Researcher: The target is the cobalamin biosynthesis protein CbiX from Motilimonas: MKALLIAAHGSRNALANEELVNMTRAMVDESMLSQYDEVKAAFLELAQPSIEIAIAELIANGCHELVVLPYFLNSGVHVKKDIPGIIEKVETAYPELNIRLLTHIGASSEMKRLISDTAR

The starting design is a 79-residue minibinder: SRRRRLLRAIADMAERNVNIDAVATLALIFLGAKPERLGDGSTFEVVFEADGRRFRAIYEVDLDDPSKPPVAKEIERIN

In silico complex, binder last:
């Protein structure tokens, strides 16, 4: 089973967290992420599920390939340390799990085009 | 803190017996729990603490296929 984990910081504003969850569900419903058998949004702080719990749930469901997308505009300590640290613990415990940590979404080569198109 | 919130969530799931396969996985990966083999088969025990609550989890491992996740059989609060 191949899974995508969209990993965000989390917000005290529940509506912000719901926006990400709802967007994720909508992309799945529109078949925009059909290469993945499972897609989950998860949070470092202030919202459920936490990234650790989401990963543990995916593993329990038989995940063999996990792609992690940090949902951050900038590479701060969470992108550089916290998320990689969580992944390192998973890799140590489950070396058979294929984990791919993507570059955070803000560093995507498409971000410049998205900004330009949105600001028109 | 972030760790405190994680420990509380783990303890709540463990006490309610919700998502127990994930709880066993969380204990092994993130809580530093050390498994103890029960007998000479494929059954393991782990004791862990989360949010001031202690739990005993019994799970099965496929010793011939390490890519398979542990399968939790039971989790019980012990304090």
């Amino acid at each position: 089973m191949k899974a995508l984990l969209i990993a965000a910081h989390g917000s005290r504003n529940a509506l912000a967290n719901e926006e990400l969850v709802n967007m994720t569900r909508a992309m799945v419903d529109e078949s925009m992420l059909s290469q993945y058998d499972e897609v989950k949004a998860a949070f470092l702080e202030l919202a459920q599920p936490s990234i650790e719990i989401a990963i543990a749930e995916l593993i329990a469901n038989g995940c063999h390939e996990l792609v992690v997308l940090p949902y951050f505009l900038n590479s701060g300590v969470h992108v550089k340390k916290d998320i990689p640290g969580i992944i390192e613990k998973v890799e140590t415990a489950y070396p058979e799990l294929n984990i791919r940590l993507l570059t955070h979404i803000g560093a995507s080569s498409e971000m410049k085009r998205l900004i330009s198109d949105t600001a028109r | 803190s972030r760790r405190r919130r994680l420990l509380r969530a783990i303890a709540d799931m463990a006490e309610r017996n919700v998502n127990i396969d994930a709880v066993a996985t969380l204990a092994l990966i993130f809580l530093g729990a050390k498994p103890e083999r029960l007998g000479d088969g494929s059954t393991f025990e782990v004791v862990f603490e989360a949010d001031g609550r202690r739990f005993r989890a019994i799970y099965e491992v496929d010793l011939d296929d390490p890519s398979k996740p542990p399968v939790a059989k039971e989790i019980e609060r012990i304090n």

How does it sit?

Modeller: All structures and binding effects here are computed, not measured. The binder's first helix sets Arg2 against target Leu44, Glu45 and Glu52, with Leu6 and Met13 reaching target Ile53. Its second helix lays Ala22, Thr25, Leu26, Ile29 and Phe30 across the target helices bearing Ala56 and Val90. From the binder's loops, Asn19 hydrogen-bonds to target Glu57, and Pro69 rests on target Ile59 and Ala60.

Researcher: Binder Ala9, in the first helix, only grazes target Ile53. Does Ala9→Glu weaken binding?

Modeller: No, it is predicted to strengthen it greatly. The glutamate hydrogen-bonds to target Gln48 and lies against both Gln48 and Ile53, probably spanning a gap that alanine cannot. This becomes the working design.

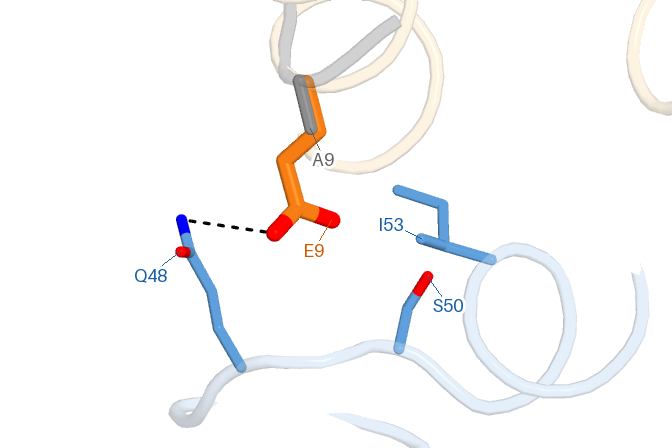
Ala9→Glu beside target Gln48, Ser50 and Ile53, with the old side chain gray, the new one orange and target residues blue. Each close-up shows one of several predicted models, with close polar atoms joined by dashes; the text goes by what most predictions agree on, which may be fewer bonds.

Researcher: Binder Glu74, on the third strand, has no lasting target contact. With Glu74→Ser, is binding tightened or loosened?

Modeller: Seemingly neither, in the prediction. Serine makes no lasting contact either, and the swap is not kept.

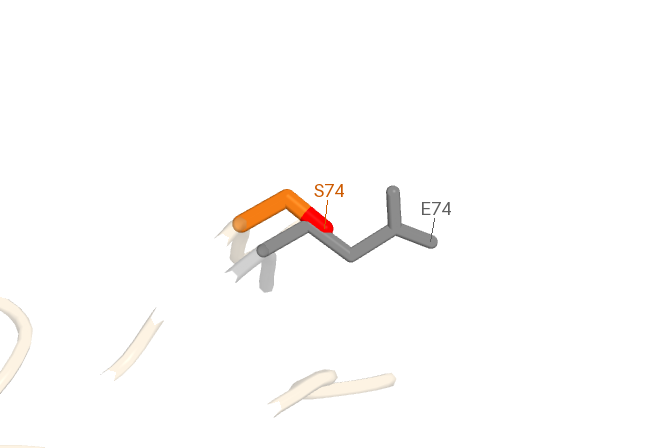
Glu74→Ser, with no target residue close enough to draw.

Researcher: Binder Leu26, in the second helix, presses against target Glu52, Ile53 and Ala56. Will Leu26→Ala let the binder engage more strongly?

Modeller: Yes, more strongly, as modelled. Alanine only brushes Ile53 and Ala56, but binder Glu9 trades its hydrogen bond with target Gln48 for one to the backbone of target Ser50, while binder Leu6 leaves Ile53. Less bulk may let the binder settle differently. The working design takes this swap too.

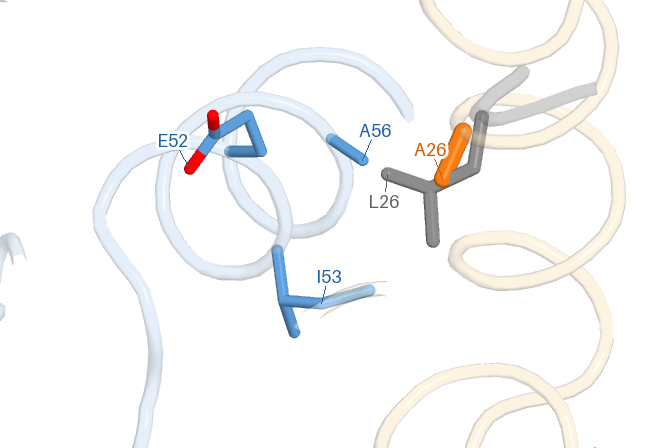
Leu26→Ala beside target Glu52, Ile53 and Ala56.

Researcher: How would Ala26→Val, replacing that lightly touching alanine, change the binder's engagement?

Modeller: It weakens predicted engagement. Valine restores packing against target Ile53 and Ala56, yet like leucine it trails alanine, suggesting that bulk here hinders the fit elsewhere. Alanine stays.

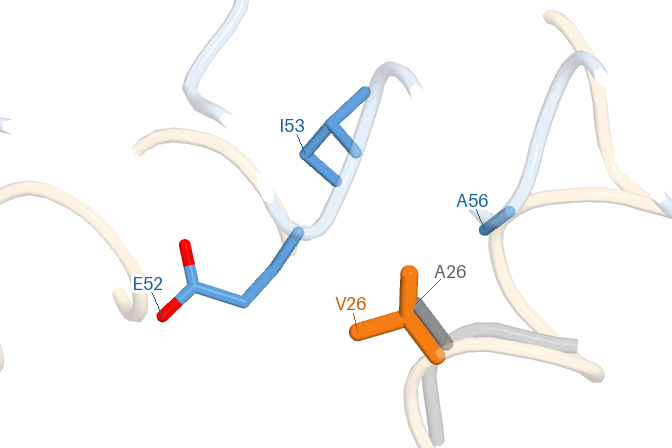
Ala26→Val beside target Glu52, Ile53 and Ala56.

Researcher: Binder Leu6, in the first helix, rests on target Glu52. Does Leu6→Arg weaken binding?

Modeller: Yes, it is predicted to. Arginine forms a salt bridge with Glu52 but also approaches target Lys89, and that repulsion may outweigh the gain. Leucine stays.

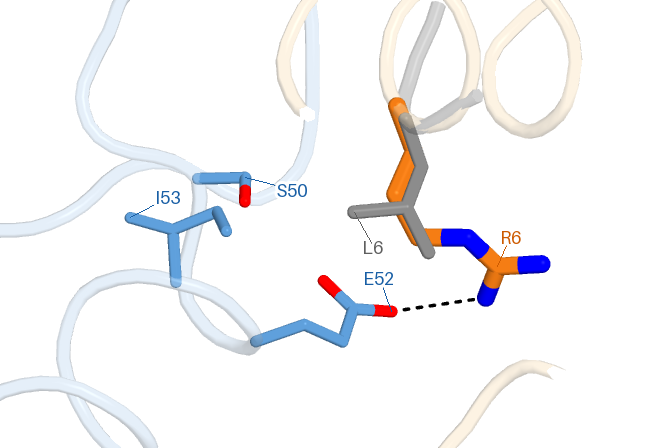
Leu6→Arg beside target Ser50, Glu52 and Ile53.

Researcher: Binder Glu74 still lacks a steady target partner. With Glu74→Ser on the current working design, is binding tightened or loosened?

Modeller: Neither, by the look of the prediction. As in the earlier round, serine finds no partner, so glutamate remains.

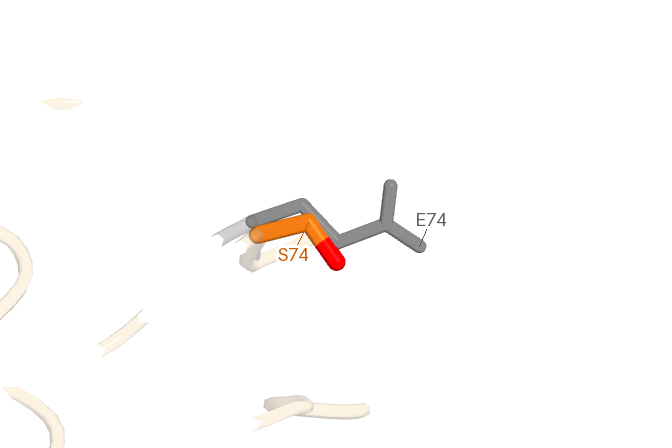
Glu74→Ser, with no target residue within drawing range.

Researcher: Binder Phe30, in the second helix, nestles among target Glu52, Ile86, Lys89 and Val90. Will Phe30→Glu let the binder engage more strongly?

Modeller: No, less strongly, as computed. Glutamate makes a salt bridge with Lys89, but gives up Ile86 and Val90 and sits near the like-charged Glu52. The charge pair seems a poor substitute for hydrophobic packing, and phenylalanine stays.

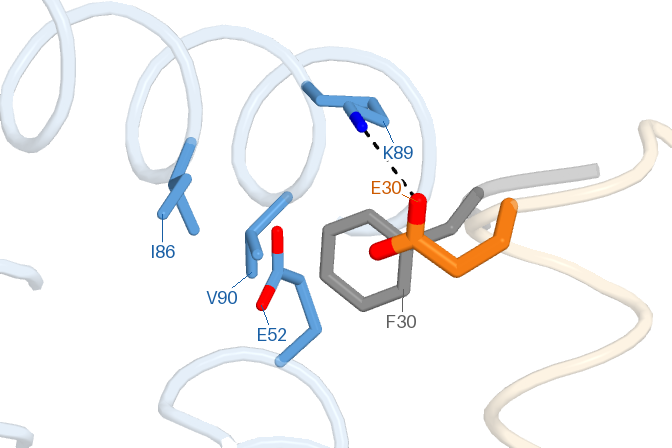
Phe30→Glu beside target Glu52, Ile86, Lys89 and Val90.

Researcher: Back at binder Leu6, against target Glu52, how would Leu6→Glu change engagement?

Modeller: It is expected to weaken engagement. The new side chain still touches Glu52, bringing negative charges together, which is probably unfavorable. The swap is dropped.

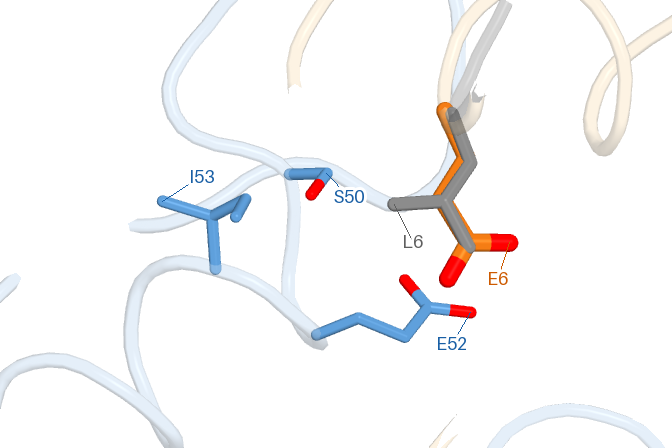
Leu6→Glu beside target Ser50, Glu52 and Ile53.

Researcher: Binder Ala22, in the second helix, sits against target Ala56 and Glu57. Does Ala22→Tyr weaken binding?

Modeller: Yes, and the predicted loss is large. Tyrosine hydrogen-bonds to Glu57 but leaves Ala56. Binder Asn19 loses its own bond to Glu57, and binder Glu9 its packing against target Ser50. The ring is probably too big for this spot, and alanine stays.

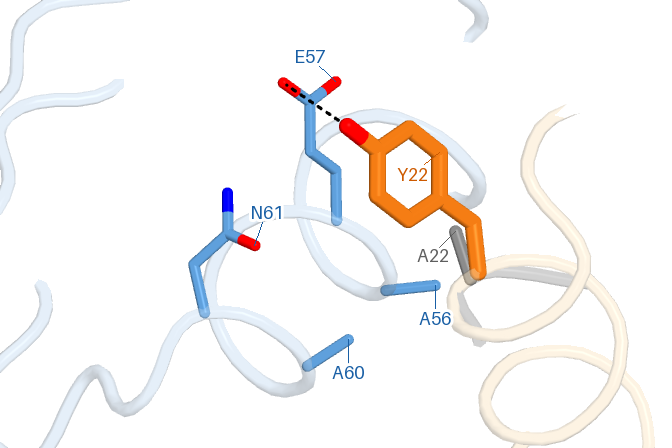
Ala22→Tyr beside target Ala56, Glu57, Ala60 and Asn61.

Researcher: Phe30→Ala removes the binder's ring from target Glu52, Ile86, Lys89 and Val90. Is binding tightened or loosened?

Modeller: Greatly loosened, according to the prediction. Alanine merely skims Lys89. Binder Ile29 also loses target Ala93, and binder Glu9 loses its packing and backbone hydrogen bond at target Ser50. The ring appears to steady the wider interface, and it is retained.

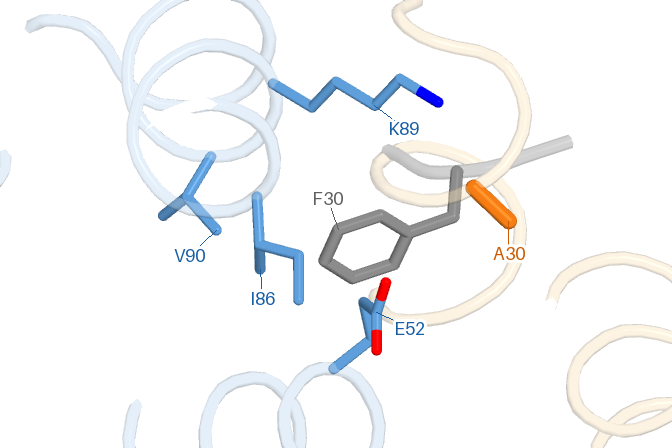
Phe30→Ala beside target Glu52, Ile86, Lys89 and Val90.

Researcher: Binder Ile75, on the third strand, has no consistent contact with the target. Will Ile75→Leu make engagement stronger?

Modeller: No, modelled engagement is about the same. Leucine likewise stays out of the interface, and the working design is unchanged.

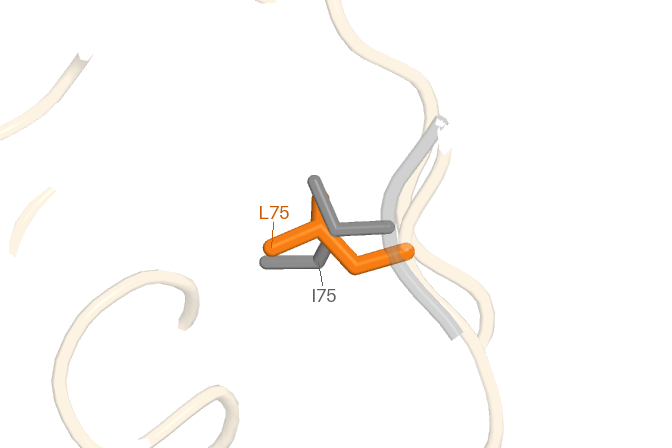
Ile75→Leu, with no target residue near enough to show.

Researcher: Binder Glu9 lies against target Gln48, Ser50 and Ile53, hydrogen-bonding to the serine's backbone and side chain. How would Glu9→Trp change engagement?

Modeller: It sharply weakens predicted engagement. Tryptophan keeps only the Gln48 contact. Glutamate stays, probably because its carboxylate can accept hydrogen bonds from this target loop as neither tryptophan nor alanine can.

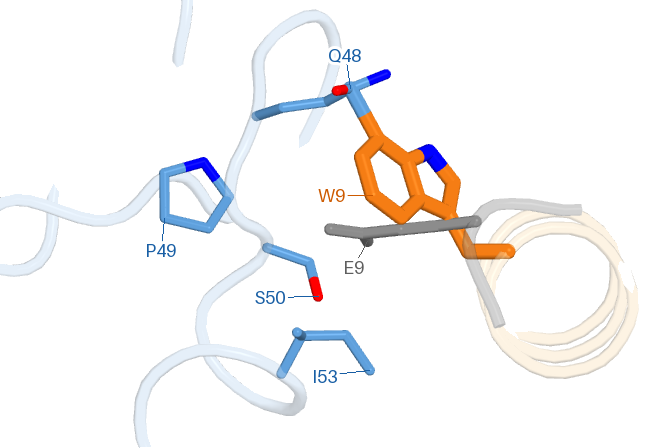
Glu9→Trp beside target Gln48, Pro49, Ser50 and Ile53.

Researcher: Does Leu6→Ser, shortening the binder side chain that rests on target Glu52, weaken binding?

Modeller: Yes, in the model it does. Serine scarcely reaches target Ser50 and Glu52, and binder Arg2 loses its hydrogen bond to the backbone of target Leu44. Leucine's bulk may help seat this end of the helix, and it is kept.

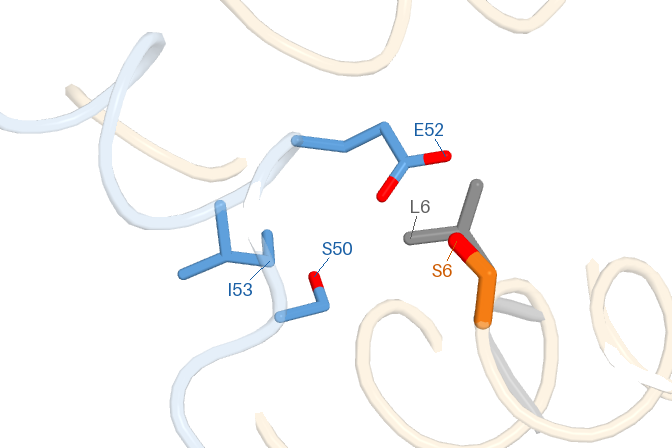
Leu6→Ser beside target Ser50, Glu52 and Ile53.

Researcher: Binder Ile29, in the second helix, meets target Lys89, Val90, Ala93 and Tyr94. With Ile29→Met, is binding tightened or loosened?

Modeller: Seemingly neither, as computed. Methionine gives up Lys89, keeps the others and adds target Ala56 and Ile59. Either hydrophobic side chain appears to suit this patch, so isoleucine remains.

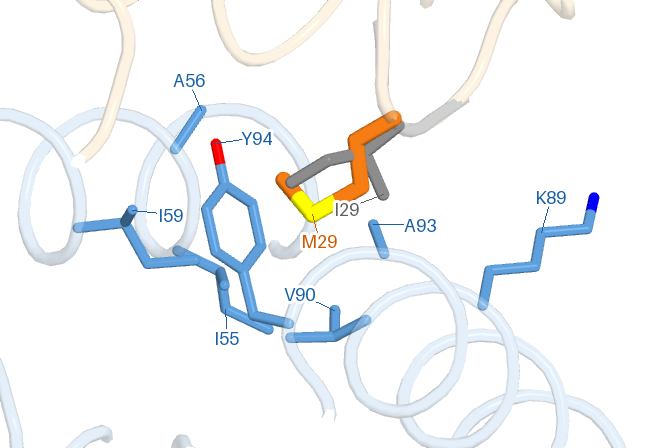
Ile29→Met beside target Ala56, Ile59, Lys89, Val90, Ala93 and Tyr94.

Researcher: Returning to binder Ala22, against target Ala56 and Glu57, will Ala22→Lys let the binder engage more strongly?

Modeller: No, far less strongly, by prediction. Lysine touches target Ile53 and forms a salt bridge with Glu57, but the Ala56 contact and binder Asn19's hydrogen bond disappear, as with tyrosine. Size again seems to be the trouble, and alanine stays.

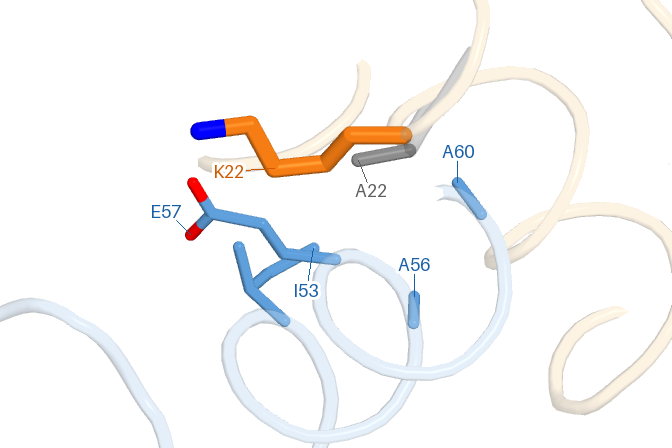
Ala22→Lys beside target Ile53, Ala56, Glu57 and Ala60.

Researcher: Binder Ser67, in a loop, just brushes target His64. How would Ser67→Ala change engagement?

Modeller: It leaves computed engagement essentially unchanged. Alanine grazes target Glu96 instead, and such glancing contacts probably contribute little. Serine is retained.

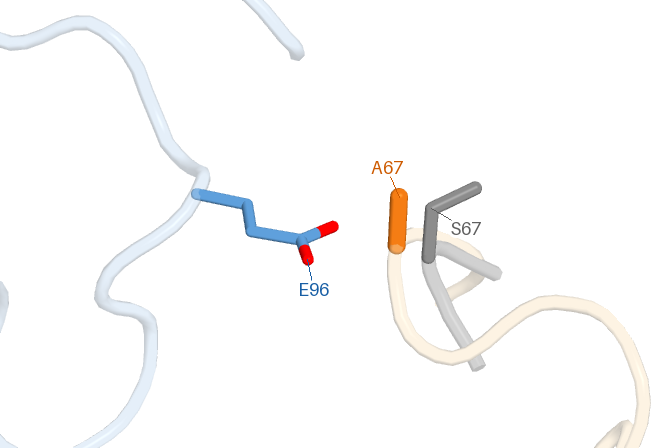
Ser67→Ala beside target Glu96.

Researcher: Binder Arg5, in the first helix, makes faint contact with target Leu46. Does Arg5→Leu weaken binding?

Modeller: No, predicted binding looks unaffected. Leucine leans on target Glu45 with no apparent benefit, and the swap is not carried forward.

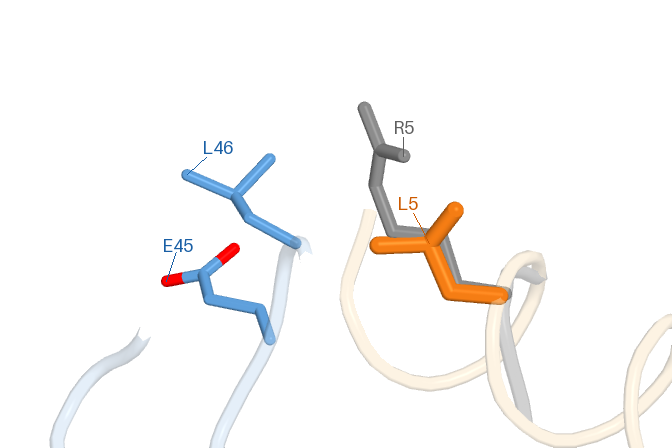
Arg5→Leu beside target Glu45 and Leu46.

Researcher: With Leu6→Gly, removing the binder side chain that lies on target Glu52, is binding tightened or loosened?

Modeller: Loosened a great deal, as modelled. Glycine holds no lasting target contact, and its flexibility may also destabilize the helix, which could explain why it costs more than serine. Leucine stays.

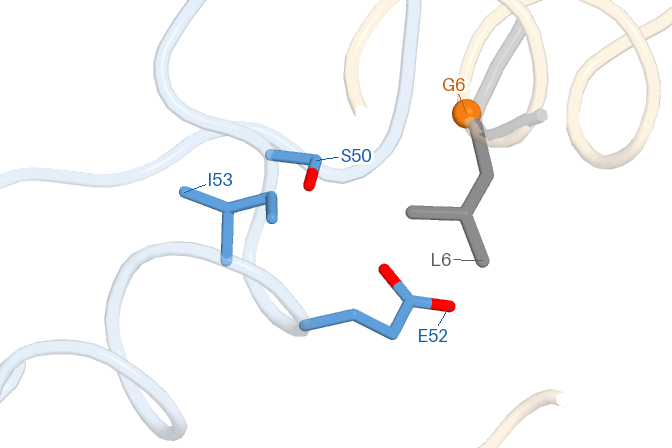
Leu6→Gly beside target Ser50, Glu52 and Ile53.

Researcher: Which design ranks best overall?

Modeller: The Ala9→Glu/Leu26→Ala variant, predicted to bind far better than the start, with a confidently modelled interface: SRRRRLLREIADMAERNVNIDAVATAALIFLGAKPERLGDGSTFEVVFEADGRRFRAIYEVDLDDPSKPPVAKEIERIN

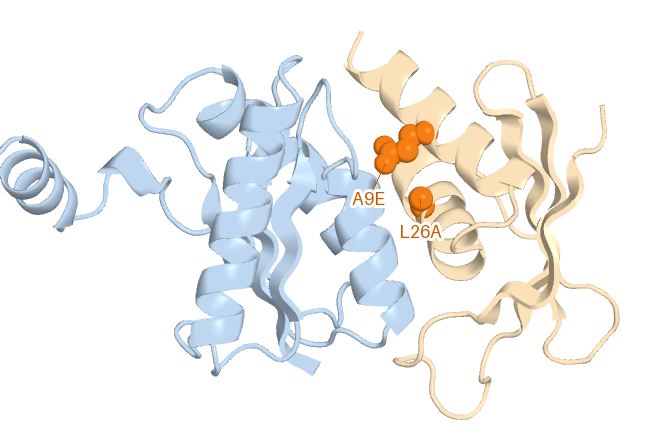
The final complex, with the target pale blue, the binder pale orange and the Ala9→Glu/Leu26→Ala side chains as orange spheres.

Researcher: What does this target want from a binder?

Modeller: On the binder's first helix, the predictions favor Glu9, hydrogen-bonding to the target loop at Ser50, and Leu6, covering target Glu52 without adding charge. On the second, they favor Phe30 against target Ile86 and Val90, a hydrophobic isoleucine or methionine at 29, and small alanines at 22 and 26, facing the target helix around Ala56. Binder Arg2 and Asn19 supply polar contacts, though no round tests them directly.

The predictions disfavor bulk at binder positions 22 and 26, tryptophan or alanine at 9, and small or charged replacements at 6 and 30. A new salt bridge at 6, 22 or 30 does not make up for what the swap disturbs. The swaps at binder positions 5, 67, 74 and 75, on or beyond the edge of the interface, make little predicted difference.